Biochemist: How does the starting nanobody sit on its target, a PHP domain protein from Eubacteriales?

Target: MKDIMDLHTHTVASGHAYNTIYEMARSASERGLSLLGITDHGPAMKSGVPANYFNNFKMLPRELYGIKLMFGCELNILDYDGKIDLPQSMLEKQDFTVASIHKPLYTIGTVSQNTKAYISAMQNPYIQIIGHPDDADIPVDYEELVCAAKENHVC

Nanobody: QVQLVESGGGLVQAGGSLRLSCAASGNLSGPFNMGWYRQTPGSQRELVATILLGDYIEAGNTNYVDSVKGRFTISGDNAKNTVYLQMSSLKPEDTAVYYCNLEMEGDDSDDEVEYWGQGTQVTVSS

Modelled complex:
Amino acid sequence: MKDIMDLHTHTVASGHAYNTIYEMARSASERGLSLLGITDHGPAMKSGVPANYFNNFKMLPRELYGIKLMFGCELNILDYDGKIDLPQSMLEKQDFTVASIHKPLYTIGTVSQNTKAYISAMQNPYIQIIGHPDDADIPVDYEELVCAAKENHVC
Amino acid sequence: QVQLVESGGGLVQAGGSLRLSCAASGNLSGPFNMGWYRQTPGSQRELVATILLGDYIEAGNTNYVDSVKGRFTISGDNAKNTVYLQMSSLKPEDTAVYYCNLEMEGDDSDDEVEYWGQGTQVTVSS
Repeated sequence: MKDIMDLHTHTVASGHAYNTIYEMARSASERGLSLLGITDHGPAMKSGVPANYFNNFKMLPRELYGIKLMFGCELNILDYDGKIDLPQSMLEKQDFTVASIHKPLYTIGTVSQNTKAYISAMQNPYIQIIGHPDDADIPVDYEELVCAAKENHVC
Repeated sequence: QVQLVESGGGLVQAGGSLRLSCAASGNLSGPFNMGWYRQTPGSQRELVATILLGDYIEAGNTNYVDSVKGRFTISGDNAKNTVYLQMSSLKPEDTAVYYCNLEMEGDDSDDEVEYWGQGTQVTVSS
């Protein structure tokens, strides 16, 4: 048994992943997970999915193979003010979201600018997770980031 | 393979204006981040401005270094794969070689590719 949950995963809808929802849920159940979060890439990425994909999560089962499923988007942070690639009205339709920085969509700035980008995204109440904030390619002030994550109830 | 063609540099008096352009040609796909960096002798290349282009990003998302905010404006033309830097209220400290840059996703998973222009000199006299 490895982990109880995995909240940052991708399906074949994201252009560099190969499993459907059924395959991922079955694999997660076999690994002993109780919760699987599926967060395909937002529409700004070449490997991302069109925005309309994220409108239809009401149609999806929230339990398969004895595990709970949650659906959202891995949002792309686009600038130093925390702008993201889905409108607020679509964020409300997600079970949760992850916000990440991905080149080439984002211009690497100074430590302060990159830290501000993440902190500004955290202030959106529909963003619950910051993805790979320890990526060495994107220098940040980790103390400032952790403090802001605690204040905003973001993981 | 992508090539970048820069134009618009030159000599201008302080307070003046210049407009740089950079046209990309070749195999462009997906979103790509274009813009300018500048460099003076003995210094590191510094971000000036970038804009995200591609089918999804019609309005373009922009980034600027603080020292040029309010004076420089980057814009893009998706149909021509071209970006423009309108530089106004130029100061002697803006004197540098300005390099066009383009980043995009490569064909391999998680790879990105980067291209640079040959640079164009901007000189602001007092």

Structural biologist: All structures and binding outcomes here are computed, not measured. Numbering each chain sequentially, the binder's CDR1 meets target loop residues K46, P104, L105 and T107, while CDR3 touches H16, K103 and P104. CDR2 and nearby framework cover the target's P43, A44, L78, Y80, D85, L105 and T107.

Biochemist: Binder N33 hydrogen-bonds to the target's T107 and P104 backbone; binder D107 has no stable partner. Does N33->P + D107->E attach better?

Structural biologist: No, about as before in the prediction, so we keep the start. Proline loses both bonds but still touches target P104. New framework contacts may compensate.

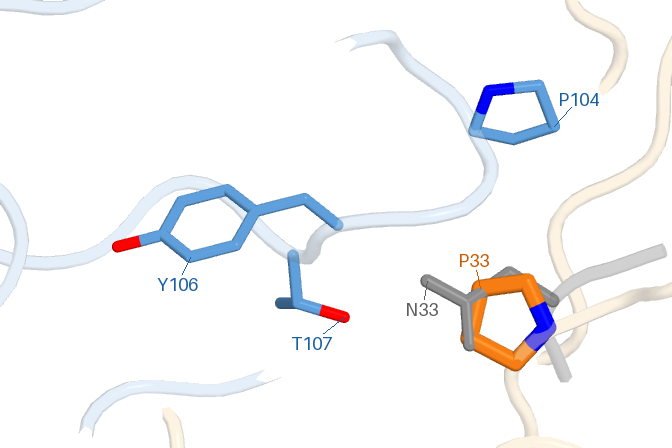
N33->P near target P104 and T107, with the old side chain gray, the new orange and target residues blue. Each close-up shows one of several predicted models, with close polar atoms joined by dashes; a bond that most other predictions lack is treated as absent in the text.

Biochemist: Binder E105 touches target P104, and binder E112 target K103. Does E105->Y + E112->D gain or lose affinity?

Structural biologist: It is predicted to gain, becoming the running best. Tyrosine spans the target's M45, K46 and P104, while aspartate forms a salt bridge with K103. Broader packing, charge pairing or both could explain it.

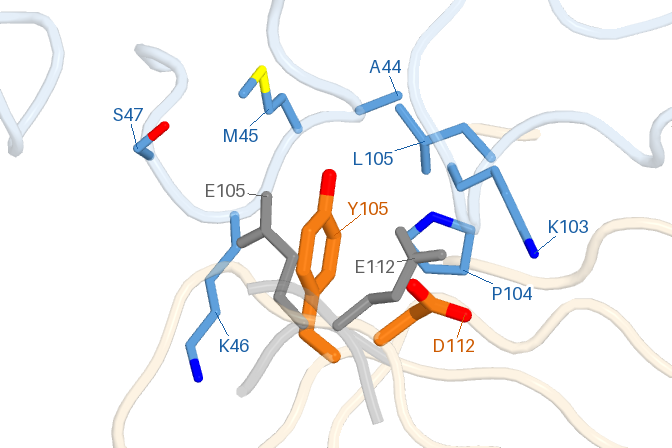
E105->Y + E112->D near target M45, K46, K103 and P104.

Biochemist: Binder L52 now rests against target L78 and L105, and binder Y56 against target P43. Which way does binding move with L52->I + Y56->F?

Structural biologist: Downward, in the model. Isoleucine keeps only target L105, and phenylalanine shifts to A44. The altered branching or missing hydroxyl may spoil the fit.

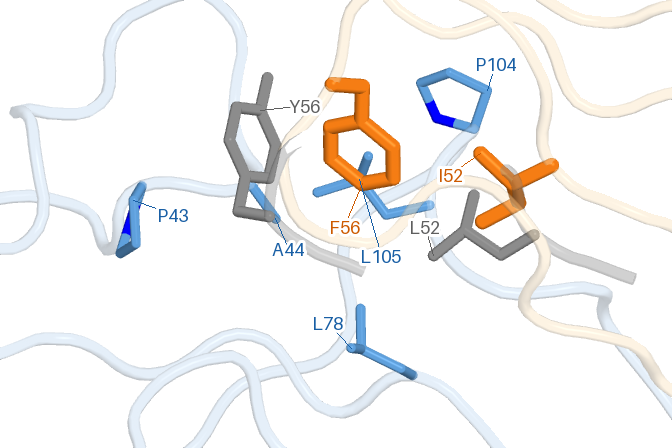
L52->I + Y56->F near target P43, A44, L78 and L105.

Biochemist: Beside the binder's Y105, which spans target M45, K46 and P104, its G106 backbone bonds to target K46. If I introduce Y105->I + G106->Q, does binding go down?

Structural biologist: Yes, predicted binding drops. Isoleucine reaches only target P104 and glutamine finds no lasting partner, suggesting a looser hold on the K46 loop.

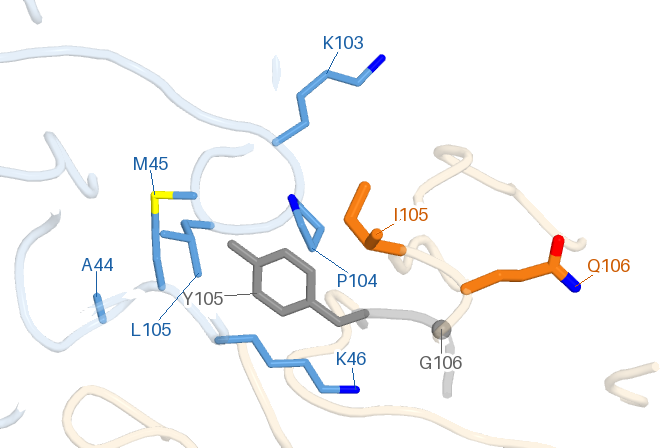
Y105->I + G106->Q near target M45, K46 and P104.

Biochemist: Binder P31 touches target L105, and binder N33 still bonds to target P104 and T107. What is the impact of P31->A + N33->G?

Structural biologist: Strongly negative, by prediction. The mutant cannot be placed reliably, so contacts offer no explanation. Removing proline and adding glycine might make CDR1 too flexible.

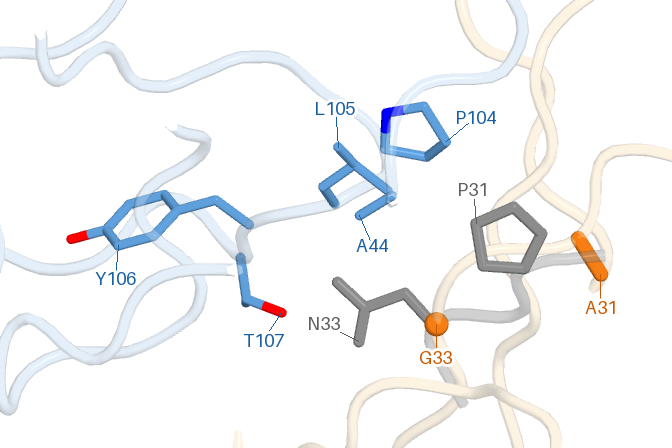
P31->A + N33->G overlaid on the earlier pose, near target P104, L105 and T107.

Biochemist: Binder M104 grazes target P104, next to the tyrosine covering M45, K46 and P104. Does M104->L + Y105->E make a better or worse binder?

Structural biologist: A worse one, as modelled. Leucine stays peripheral. Glutamate touches target K46 and P104 and bonds to K46's backbone, but misses M45. Losing the ring's broad surface may be the cost.

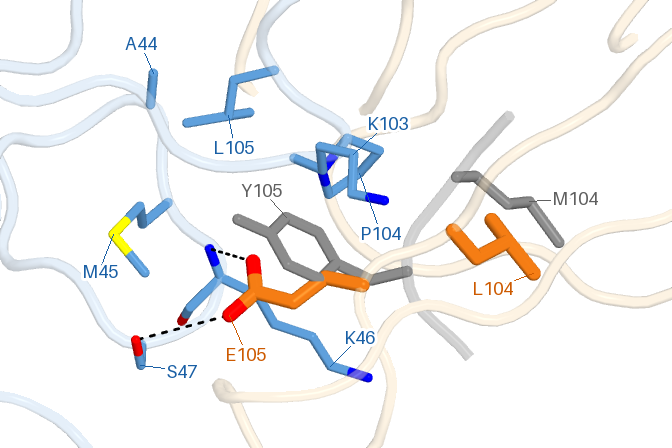
M104->L + Y105->E near target M45, K46 and P104.

Biochemist: Binder D110 skims target H16 and S47. Does N33->W + D110->T, which also replaces the asparagine bonding to target P104 and T107, attach better?

Structural biologist: No, it is predicted to attach far less well, with no dependable pose. Tryptophan may be too bulky there, though its effect isn't isolated.

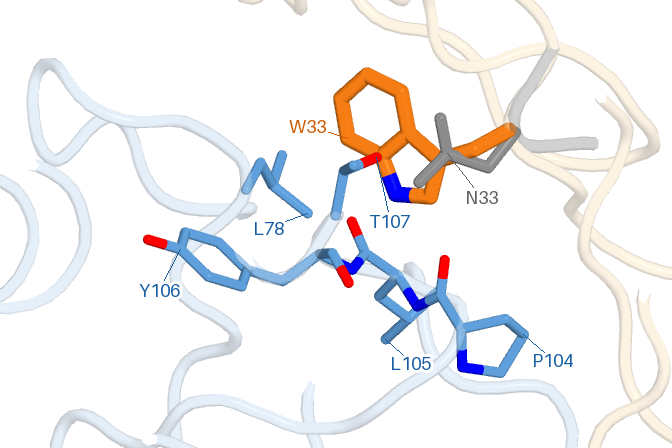
N33->W near target L78, P104 and T107.

Biochemist: Binder E103 forms a salt bridge with target K103, and binder Y105 covers target M45, K46 and P104. Does E103->R + Y105->M gain or lose affinity?

Structural biologist: It is expected to lose heavily, and its placement is uncertain. Arginine could repel the target's lysine, while methionine gives up the aromatic ring.

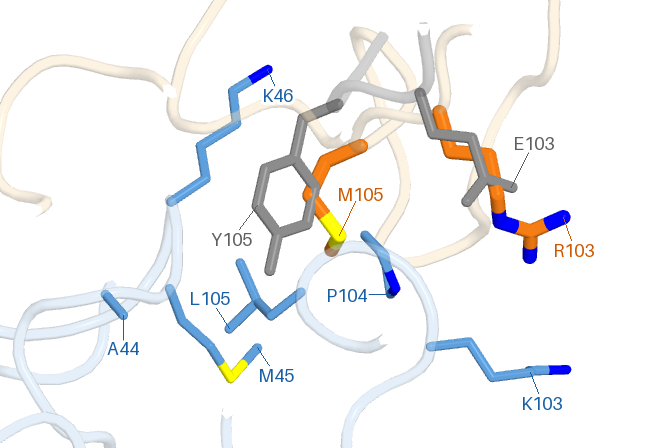
E103->R + Y105->M near target M45, K46, K103 and P104.

Biochemist: Binder S109 only brushes target K46, whereas binder N33 bonds to target P104 and T107. Where does binding go with N33->S + S109->D?

Structural biologist: Sharply downward in the prediction, leaving no trustworthy contacts. Serine may be too short to replace asparagine, or another acid may unsettle the already acidic CDR3.

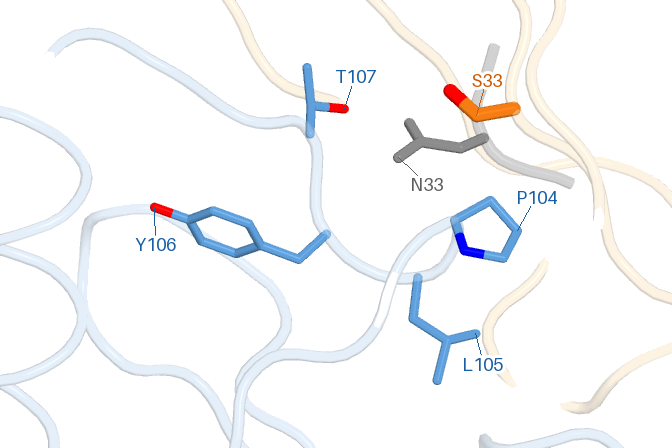
N33->S near target P104, L105 and T107.

Biochemist: Binder P31 leans on target L105, and the binder's G106 backbone bonds to target K46. Does P31->N + G106->A lower binding?

Structural biologist: No, predicted binding goes up, making this the running best. Asparagine bonds to the target's A44 backbone, and alanine keeps the K46 bond. Binder N33 also gains a bond to target L105's backbone. These added backbone bonds plausibly help.

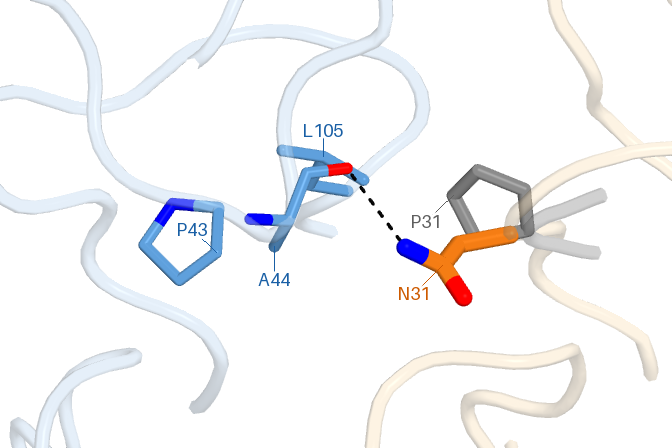
P31->N near target P43, A44 and L105.

Biochemist: Binder T50 touches and hydrogen-bonds to target T107; binder M104 hardly reaches target P104. How would you describe T50->N + M104->T?

Structural biologist: Positive, the model suggests, so it becomes the running best. Asparagine keeps the bond and threonine stays peripheral. Binder E103 trades its salt bridge for packing and hydrogen bonding with target T107, while binder Y105 loses target M45. A fuller grip on T107 may outweigh the losses.

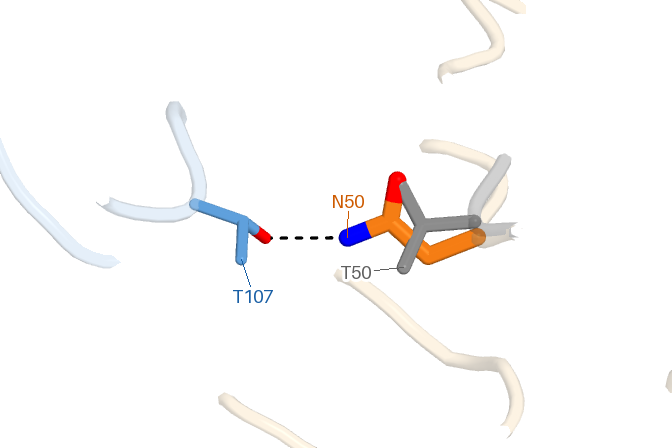
T50->N near target T107.

Biochemist: Binder Y105 now holds target K46 and P104, and binder D112 pairs with target K103. Is Y105->E + D112->Y better or worse?

Structural biologist: Worse, as computed. Glutamate retains both partners, and tyrosine replaces the salt bridge with a hydrogen bond. Salt bridges appear elsewhere, so the contacts don't clearly explain the decline.

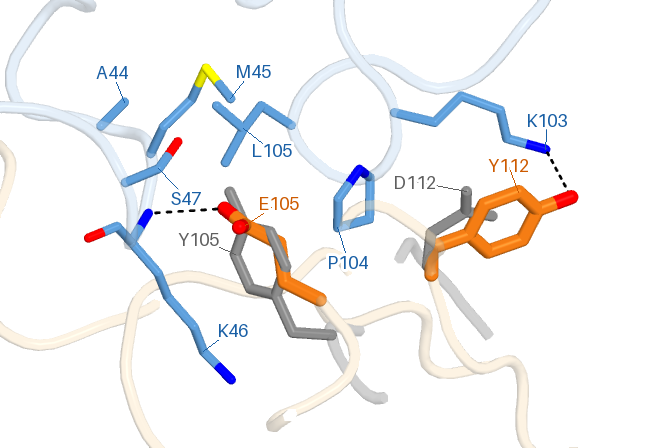
Y105->E + D112->Y near target K46, K103 and P104.

Biochemist: Binder N50 bonds to target T107, and binder D112 to target K103. Does N50->L + D112->S attach better?

Structural biologist: No, far less well by prediction, and no convincing complex emerges. Leucine's side chain cannot hydrogen-bond and serine has no charge, so both polar anchors may be lost.

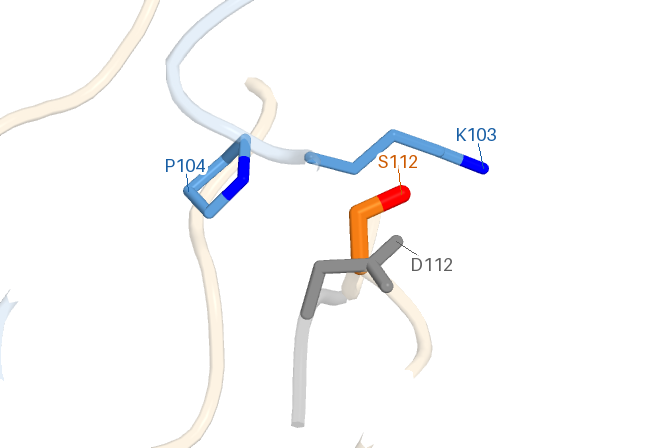
D112->S overlaid on the earlier pose, near target K103 and P104.

Biochemist: Binder N31 bonds to target A44, while binder E103 engages target P104 and T107. Does N31->F + E103->Y gain or lose affinity?

Structural biologist: It is predicted to lose. Phenylalanine lies against target A44 and L105, and tyrosine against P104. The A44 and T107 bonds disappear, along with binder D112's salt bridge; packing apparently cannot replace them.

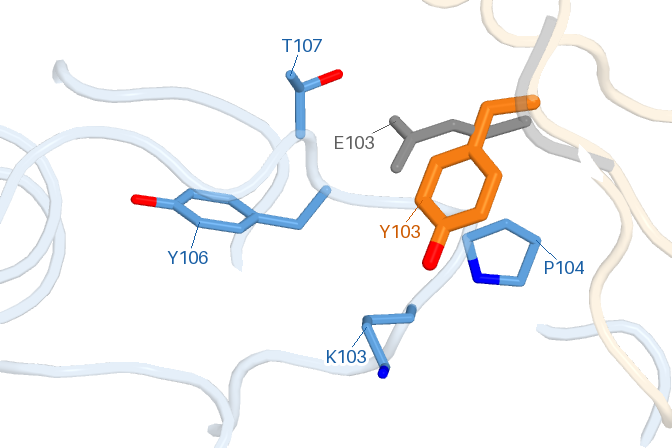
E103->Y near target K103, P104 and T107.

Biochemist: Binder N50 bonds to target T107, and the binder's S109 backbone now to target K46. Which way does N50->D + S109->N move binding?

Structural biologist: Steeply downward in the model, without a credible pose. One guess is that aspartate repels binder E103, which also contacts target T107.

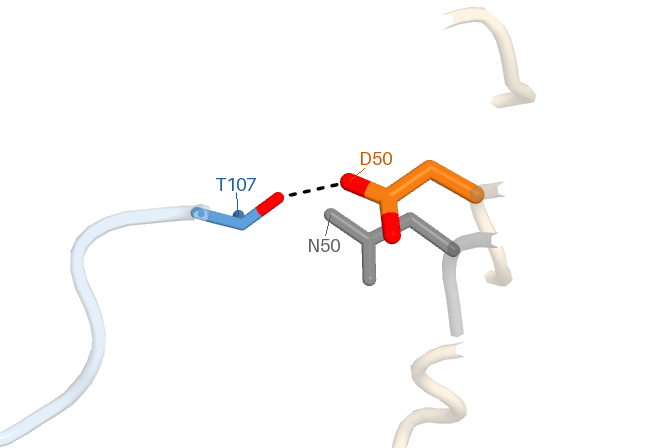
N50->D near target T107.

Biochemist: Binder N33 bonds to the target's P104 and L105 backbone, and binder Y105 to its K46 backbone. Does N33->Y + Y105->W reduce binding?

Structural biologist: Yes, predicted binding drops. Tyrosine bonds to target L78's backbone and touches L105 and Y106; tryptophan covers target M45, K46, P104 and L105. The extra packing seemingly fails to repay the lost bonds.

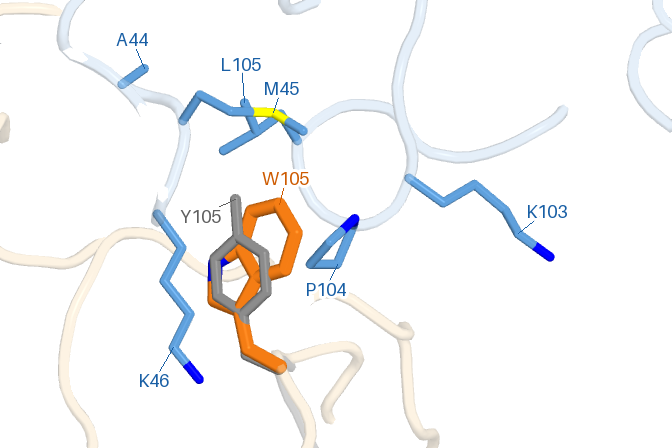
Y105->W near target M45, K46, P104 and L105.

Biochemist: Which design is best overall?

Structural biologist: The one carrying P31->N + T50->N + M104->T + E105->Y + G106->A + E112->D. It is predicted to bind far better than the start, with moderate confidence in its interface.

Sequence: QVQLVESGGGLVQAGGSLRLSCAASGNLSGNFNMGWYRQTPGSQRELVANILLGDYIEAGNTNYVDSVKGRFTISGDNAKNTVYLQMSSLKPEDTAVYYCNLETYADDSDDDVEYWGQGTQVTVSS

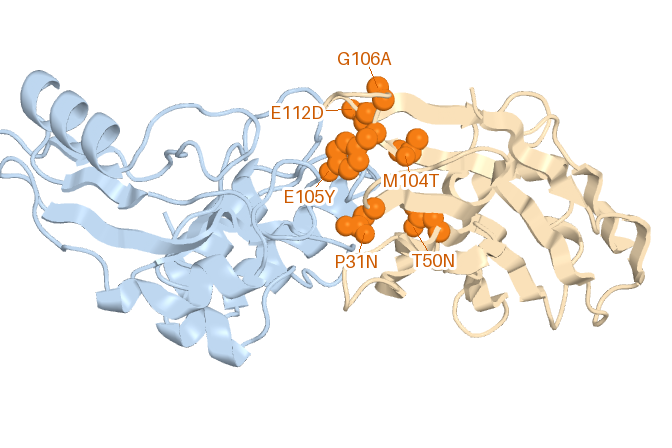
The final complex, with the target pale blue, the binder pale orange and substituted side chains as orange spheres.

Biochemist: What does this target want from a binder?

Structural biologist: The predictions favor compact, neutral hydrogen-bonding residues at binder positions 31, 33 and 50: asparagines facing the target's A44 backbone, P104–L105 backbone and T107. In CDR3 they favor tyrosine at 105 against target K46 and P104, glutamate at 103 by target T107, and aspartate at 112 opposite target K103. Binder L52 and Y56 add packing, while the framework holds target L78 through Y80.

They disfavor mutants that strip those polar anchors, put arginine at binder position 103 or replace the tyrosine at 105. Binder position 33 looks sensitive, with only the proline mutant holding level. Every substitution comes paired, however, so these individual preferences remain inferences.